The target is a DUF1825 domain-containing protein from Eurybiavirus.

Target sequence: MKFFQSEVVQQELHQMQELYMDINKMGLMLSLDQKKEQLQKMMRLIEIQQTMYMRVSLSEDPEAKKLVDQVKNAAAMLGMPKEEIGPQFYDKLKENVRKMMKELPE

Starting antibody Fv, with each chain numbered sequentially: VH: EVQLVESGGGLVQPGGSLRLSCAASGFTFSIYGMNWVRQAPGKGLEWVSYIFSTGSSTYYADSVKGRFTISRDNAKNSLYLQMNSLRAEDTAVYYCARMGFTLFRPTGLDHWGQGTLVTVSS VL: DIQLTQSPSSLSASVGDRVTITCQASQDIIFFLNWYQQKPGKAPKLLIYDNFNLQTGVPSRFSGSGSGTDFTFTISSLQPEDIATYYCQQEASGFRLTFGGGTKVEIK

Predicted structure:
Amino acid sequence: MKFFQSEVVQQELHQMQELYMDINKMGLMLSLDQKKEQLQKMMRLIEIQQTMYMRVSLSEDPEAKKLVDQVKNAAAMLGMPKEEIGPQFYDKLKENVRKMMKELPE
Amino acid sequence: EVQLVESGGGLVQPGGSLRLSCAASGFTFSIYGMNWVRQAPGKGLEWVSYIFSTGSSTYYADSVKGRFTISRDNAKNSLYLQMNSLRAEDTAVYYCARMGFTLFRPTGLDHWGQGTLVTVSS
Amino acid sequence: DIQLTQSPSSLSASVGDRVTITCQASQDIIFFLNWYQQKPGKAPKLLIYDNFNLQTGVPSRFSGSGSGTDFTFTISSLQPEDIATYYCQQEASGFRLTFGGGTKVEIK
Repeated sequence: MKFFQSEVVQQELHQMQELYMDINKMGLMLSLDQKKEQLQKMMRLIEIQQTMYMRVSLSEDPEAKKLVDQVKNAAAMLGMPKEEIGPQFYDKLKENVRKMMKELPE
Repeated sequence: EVQLVESGGGLVQPGGSLRLSCAASGFTFSIYGMNWVRQAPGKGLEWVSYIFSTGSSTYYADSVKGRFTISRDNAKNSLYLQMNSLRAEDTAVYYCARMGFTLFRPTGLDHWGQGTLVTVSS
Repeated sequence: DIQLTQSPSSLSASVGDRVTITCQASQDIIFFLNWYQQKPGKAPKLLIYDNFNLQTGVPSRFSGSGSGTDFTFTISSLQPEDIATYYCQQEASGFRLTFGGGTKVEIK
């Protein structure tokens, strides 16, 4: 079965796409409660992206392997050290979101 | 070999209705967001509408909102555009186009159909 | 919506010339800009996404540069098959896309 035909892969891609859409619909001028909700959606998105990254890294499907390269290129464009591109990349993104959540007023 | 084939274009009078279809093949249709983009004769490209991969969310250009409805049937690998209350300015070639993606976000419109001509004229 | 202004609307150049097309956004879009080529009578084709990334199979003579509000599309050495209209397009405002007005490129 090709990588993208898997039901689990499709479900995870749908979840990622829906979370990205929800985050973008929220815009820029957010109340405190809306910002907390946005950060929670971002955390969930990063967790699914990390799971998907691990799946594509293990796949023999050439189309899946292109997604790995796109992640590496995107991380490099954001200034991340090359040796930190991989599963640890998503751990860093999660820590940044956790820090932003702690910095919000109560 | 991604293929997108539009159909359903034709001549219609102002105020009329028309339904466009786009048949998709060569890829897993249900994981891609889909767009309609139109081009009036001799003019540039104009984005018309977007539909999320599951069909759960839709977006429209202001010029068509309330008159056009985008939909999809993932079981049939088909995208649709229902056009109501047509006006002369809706005359254009209508393209369906696939939204590419990375693990971070959607990207550009990476595959396009050949287009179908809609002419709104008395 | 984010407006994109392309310049020039048309140009003529000789084979081998360096061609540049500009795209200016009405607000900061960071680098979320794509470029398309449309040959006469054909559907558009994605050339560059996110300003810096060549789509698979696109010749390296095509490139994008700039950021923020000012972007440049370059053909380093114009070829006869590059006769087309080129469009910029943004997706910084989520799924509400906008296109530039287009630039028609002709060979002298």

All structures here are predictions, and each effect comes from comparing modelled interfaces rather than from measurement.

## Step 1: Edits in both chains

VH I31F + VH T54I + VL F52V + VL F95Y is predicted to impair binding. In the starting design, VH I31 in CDR-H1 rests against target F4, Q10 and L13, and VH T54 in CDR-H2 against H14. VL F52 in CDR-L2 meets target M77, and VL F95 in CDR-L3 meets Y20 and M21. The edited complex cannot be modelled reliably, so no edit can be singled out. The starting design remains the baseline.

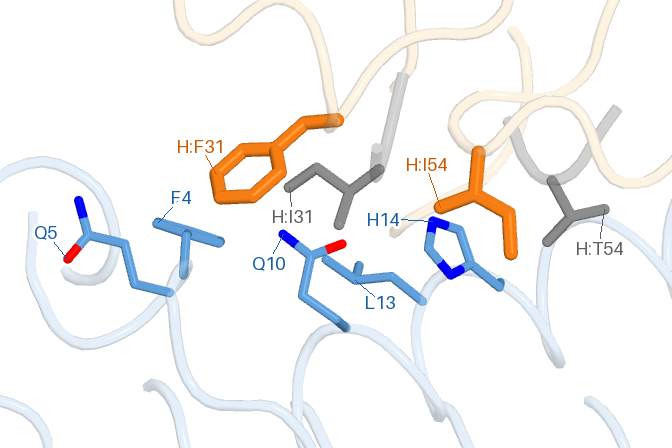
VH I31F + VH T54I near target F4, Q10, L13 and H14, with old side chains gray, new ones orange and target residues blue. In every panel, a dashed line is a polar contact in that particular model; the text counts only contacts that most of the models share.

## Step 2: VH 103

For VH L103S, the predicted effect is negative. This CDR-H3 leucine sits among target M52, Y53, L67 and V71, with its backbone hydrogen-bonded to Q49. Serine leaves the binding mode uncertain, probably because a small polar side chain cannot fill this hydrophobic site. Leucine stays.

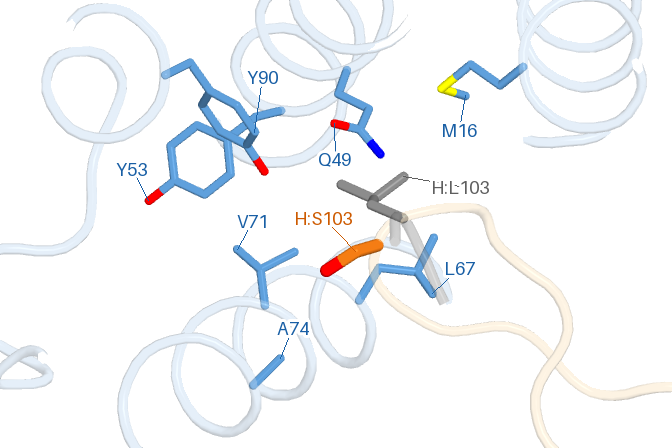
VH L103S amid target Q49, Y53, L67 and V71.

## Step 3: VH 57 and 100

With VH S57Q + VH G100M, predicted binding is improved. Glutamine in CDR-H2 preserves serine's packing against target M21 and its hydrogen bond to K25. Methionine in CDR-H3 grazes target Q70, where glycine had no consistent contact, and framework residue VL Y49 gains a hydrogen bond to Q70. That bond may help, although the edits' contributions cannot be separated. Both enter the baseline.

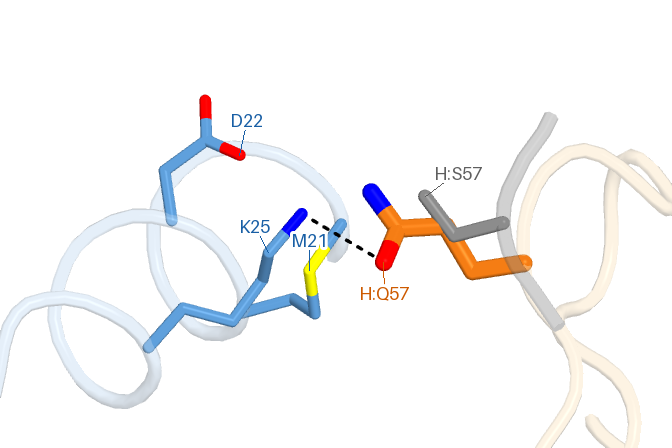
VH S57Q beside target M21, D22 and K25.

## Step 4: CDR-H2, L2 and L3

VH T54H + VH Y59W + VL T56W + VL F95L reduces predicted binding. VH H54 keeps contact with target H14 and adds a hydrogen bond to E18, while VH W59 lies against M21 as tyrosine did. However, VL L95 retains target M21 but loses Y20, and VL W56 gives up a faint contact with K66. The VL Y49 bond to target Q70 also disappears. The losses seem to outweigh the gains, and the baseline stands.

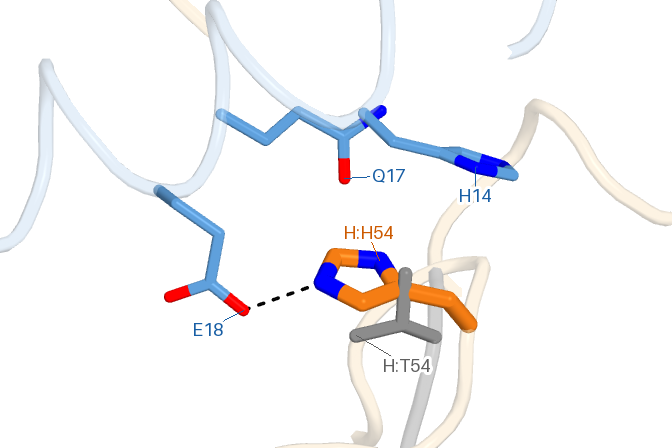
VH T54H near target H14, Q17 and E18.

## Step 5: VH 101 and VL 50

The predicted effect of VH F101I + VL D50Y is negative. In CDR-H3, VH F101 spans target F4, L13 and L67. The smaller isoleucine keeps only L13, though its backbone bonds to Q70. Neither aspartate nor tyrosine at VL 50, in CDR-L2, engages the target consistently. VH F104 also loses target V71, and VL Y49 its bond to Q70. These losses may explain the decline, and the pair is dropped.

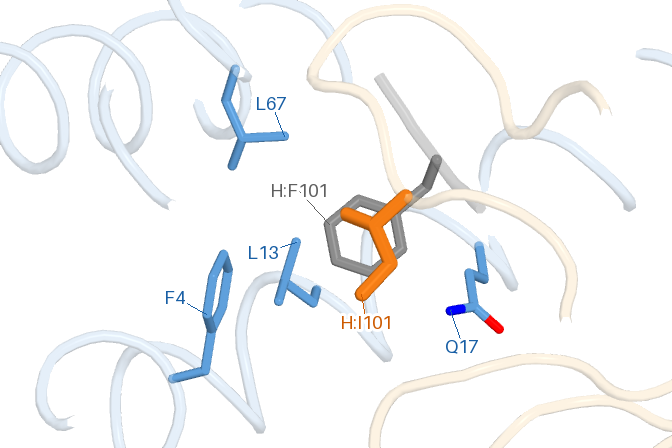
VH F101I near target F4, L13 and L67.

## Step 6: VH 104 and 105

VH F104S + VH R105F is predicted to impair binding severely. In CDR-H3, VH F104 nestles against target V71, A74, F89 and Y90, while VH R105 both lies along Y20 and hydrogen-bonds to it. The variant has no dependable placement. Serine removes a large nonpolar surface and phenylalanine cannot form arginine's side-chain bond, so either could be responsible. Neither is kept.

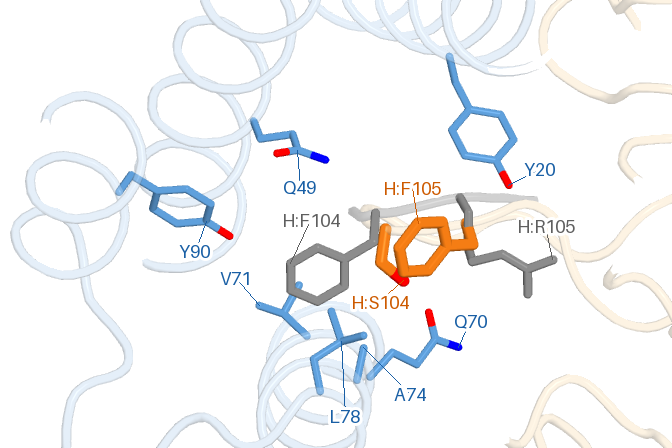
VH F104S + VH R105F near target Y20, V71, A74 and Y90.

## Step 7: VL 50

With VL D50Y alone, predicted binding is sharply reduced. The aspartate has no lasting target contact, yet tyrosine leaves the complex poorly defined. The contacts do not explain this result, and the baseline is retained.

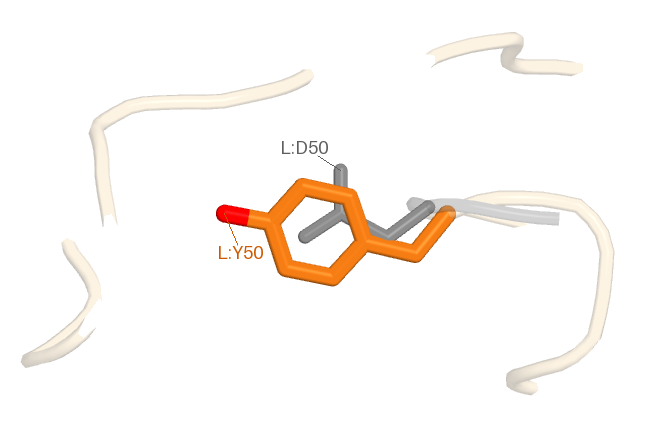
VL D50Y, with no target residue near enough to be drawn.

## Step 8: CDR-H2, H3 and the VL framework

VH S53K + VH Y59K + VH L103M + VL Y49F has a strongly negative predicted effect. In the baseline, VH S53 hydrogen-bonds to target Q17, VH Y59 covers M21, VH L103 fills its hydrophobic site and VL Y49 bonds to Q70. The edits remove hydrogen-bonding hydroxyls and add positive charge, but without a trustworthy model the cause remains open. All are discarded.

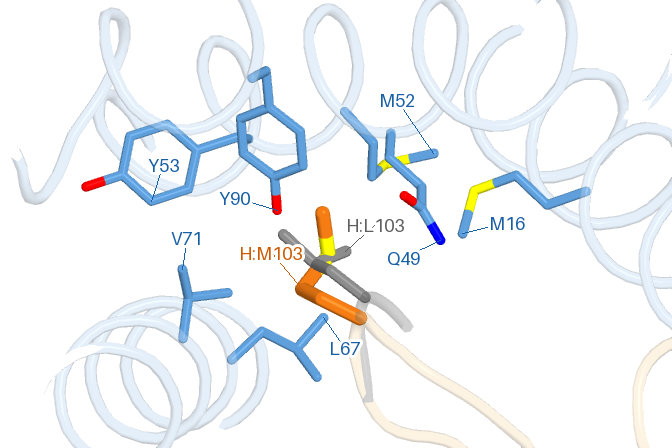
VH L103M amid target M52, Y53, L67 and V71.

## Step 9: VH 54 and 101

VH T54S + VH F101I is predicted to impair binding. Serine only brushes target H14 and E18, whereas threonine packed against H14. Isoleucine only skims target L13, L67 and Q70, and neighbouring VH F104 loses V71 and F89. Hydrogen bonds to target Q17 are redistributed, apparently without making up for the looser packing. The baseline is unaltered.

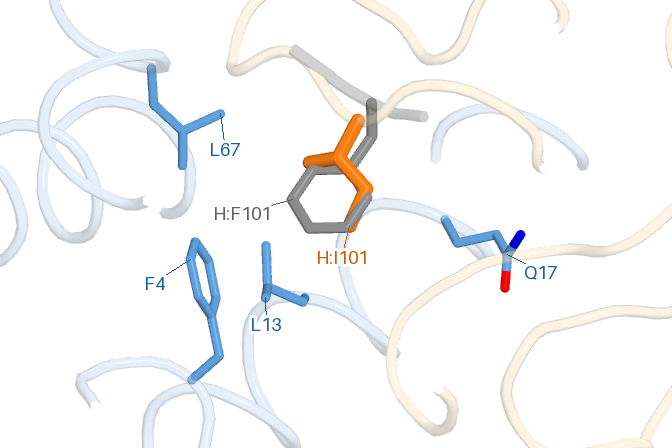
VH F101I near target F4, L13, Q17 and L67.

## Step 10: CDR-H2, H3 and L3

For VH F52L + VH Q57S + VH F101I + VL E91D, the predicted effect is positive. VH L52 in CDR-H2 keeps target E18 and M21 but loses Q17. VH S57 gives up target M21 and K25, VH I101 packs only against L13, and VL D91 in CDR-L3 newly grazes Y20.

The edited residues thus lose contact overall, but VH Y50 now reaches target M21 and the VH L103 backbone bonds to Y90. The interface may settle differently, though no single edit can take the credit. The whole set joins the baseline.

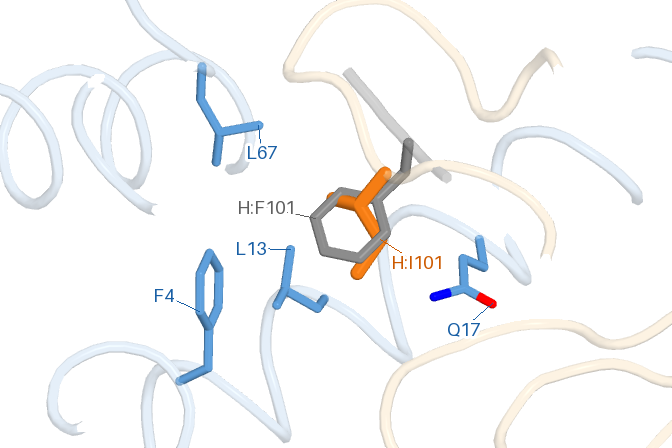
VH F101I beside target F4, L13 and L67.

## Step 11: VH 57

Restoring glutamine with VH S57Q is predicted to improve binding. Serine makes no persistent contact in this baseline, whereas glutamine hydrogen-bonds to target E18, D22 and K25. Its longer side chain ends in an amide that both donates and accepts hydrogen bonds, which plausibly suits this patch of mixed charge. Here the benefit belongs to one edit, and it is carried forward.

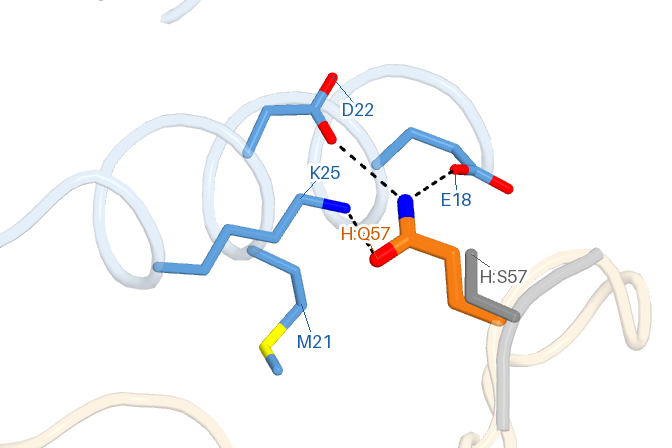
VH S57Q facing target E18, M21, D22 and K25.

## Step 12: VH 33 and 52, VL 49 and 52

Predicted binding is greatly reduced by VH G33R + VH L52F + VL Y49F + VL F52L. Beforehand, VH G33 in CDR-H1 lies just within reach of target Q17, VH L52 meets E18 and M21, VL Y49 meets Q70 and VL F52 meets M77. No clear binding mode survives. Arginine may crowd the space left by glycine, but that edit is not isolated. None is adopted.

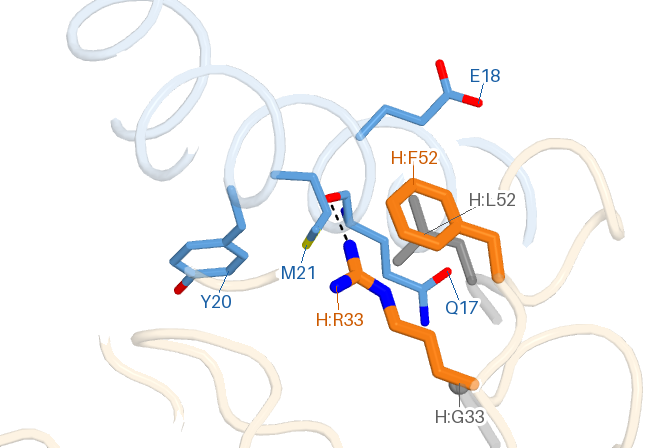
VH L52F + VH G33R near target Q17, E18, Y20 and M21.

## Step 13: VL 50 and 52

VL D50Y + VL F52A is predicted to improve binding. Tyrosine now lies against target A74, which aspartate did not reach, and alanine preserves the contact with M77. Farther away, VH L52 gains target Q17 and VH L103 gains M16, while VH T102 loses Q70.

The contrast with steps 5 and 7 suggests that removing one ring from CDR-L2 makes room for another, although the baseline has also changed since then. Both edits are kept.

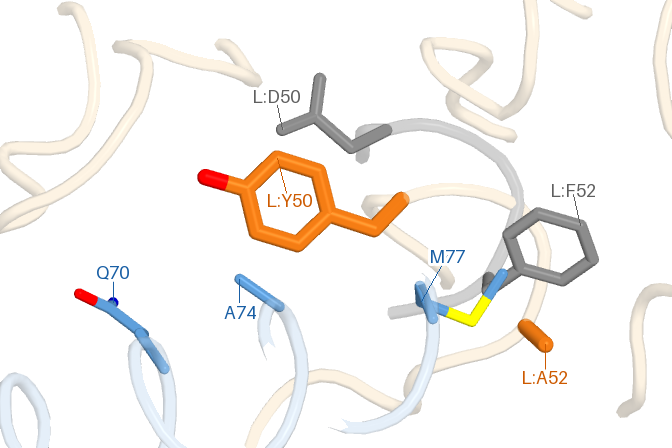
VL D50Y + VL F52A near target Q70, A74 and M77.

## Step 14: VH 59 and VL 50

The predicted effect is negative for VH Y59D + VL Y50F. Aspartate loses the tyrosine's contact with target M21, while phenylalanine still meets A74. VL Y49 also loses a hydrogen bond to target N73. A short, charged side chain is probably a poor partner for methionine, but the missing hydroxyl at VL 50 could matter too. Both tyrosines stay.

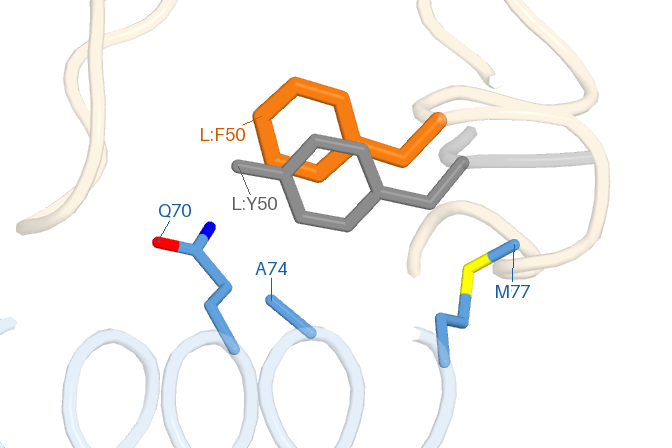
VL Y50F beside target Q70, A74 and M77.

## Step 15: VH 52

VH L52R is predicted to impair binding markedly. Arginine retains packing against target E18 and M21 but loses Q17, and VH T54, S56 and Q57 all lose their hydrogen bonds to E18. A positive charge beside a glutamate might look attractive, yet here it appears to disrupt an existing polar network. Leucine is retained.

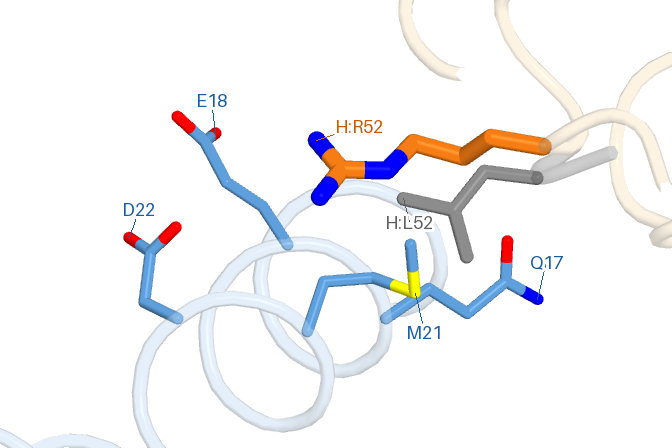
VH L52R near target Q17, E18, M21 and D22.

## Step 16: VL 52

With VL A52E, predicted binding is essentially unchanged. Glutamate contacts target M77 just as alanine does, suggesting that this position tolerates a charge without profiting from it. Alanine remains in the baseline.

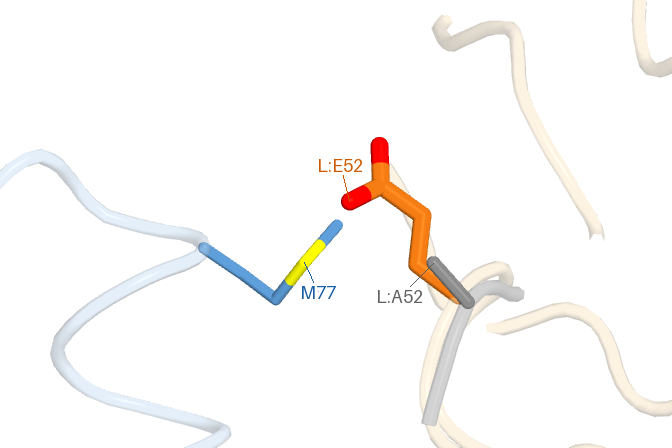
VL A52E beside target M77.

## Step 17: VH 31 and VL 31

VH I31Y + VL F31D has a large negative predicted effect. VH I31 fits against target F4, Q10 and L13, while VL F31 in CDR-L1 covers M77 and L78. The variant cannot be placed with confidence. Tyrosine may be too bulky, as phenylalanine may have been in step 1, and aspartate puts a charge against nonpolar residues. Neither is tested alone, and both are dropped.

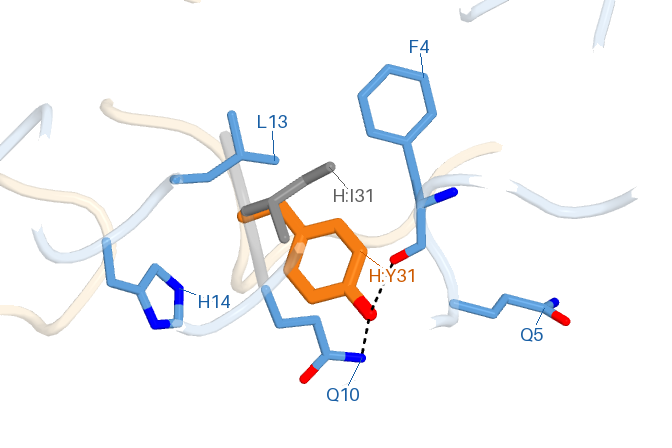
VH I31Y near target F4, Q10, L13 and H14.

## The resulting design

The best design is the baseline from step 13, carrying VH F52L + VH S57Q + VH G100M + VH F101I + VL D50Y + VL F52A + VL E91D. Its interface is modelled with confidence, and predicted binding is greatly improved over the start.

Final sequence: VH: EVQLVESGGGLVQPGGSLRLSCAASGFTFSIYGMNWVRQAPGKGLEWVSYILSTGSQTYYADSVKGRFTISRDNAKNSLYLQMNSLRAEDTAVYYCARMMITLFRPTGLDHWGQGTLVTVSS VL: DIQLTQSPSSLSASVGDRVTITCQASQDIIFFLNWYQQKPGKAPKLLIYYNANLQTGVPSRFSGSGSGTDFTFTISSLQPEDIATYYCQQDASGFRLTFGGGTKVEIK

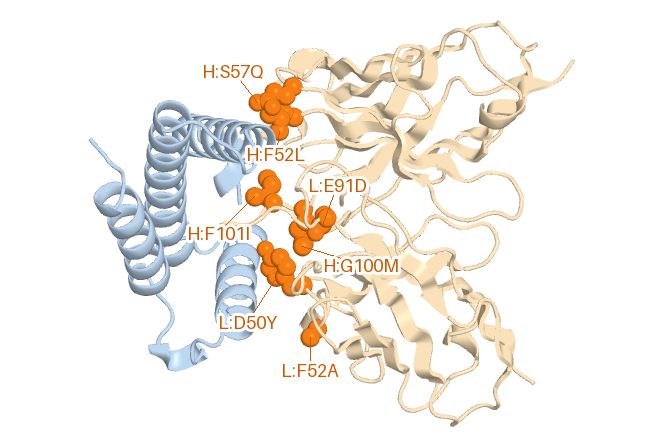
The final complex, with the target pale blue, the binder pale orange and side chains that differ from the start as orange spheres.

## What the target wants

The predictions favor a hydrophobic CDR-H3 anchor, with VH L103 among target M16, M52, Y53, V56, L67 and V71, and VH F104 against A74, L78 and F89. Beside it, VH R105 and P106 engage target Y20. The preferred design also keeps nonpolar side chains at VH 31 and 101 for target L13, and aromatic rings at VH 59 and VL 95 for M21 and at VL 31 for M77 and L78.

On the polar face, the models favor neutral hydrogen-bonding residues: VH S53 for target Q17, VH T54 and S56 for E18, and VH Q57 for E18, D22 and K25, with an uncharged leucine at VH 52. In CDR-L2, tyrosine at VL 50 is favored when accompanied by alanine or glutamate at VL 52.

The clearest things to avoid are serine at VH 103, arginine at VH 52, and VL Y50 alongside VL F52. Combined edits also argue, less directly, against aromatic residues at VH 31, removing the VL Y49 hydroxyl, and replacing the interface's aromatic rings with small polar or charged side chains.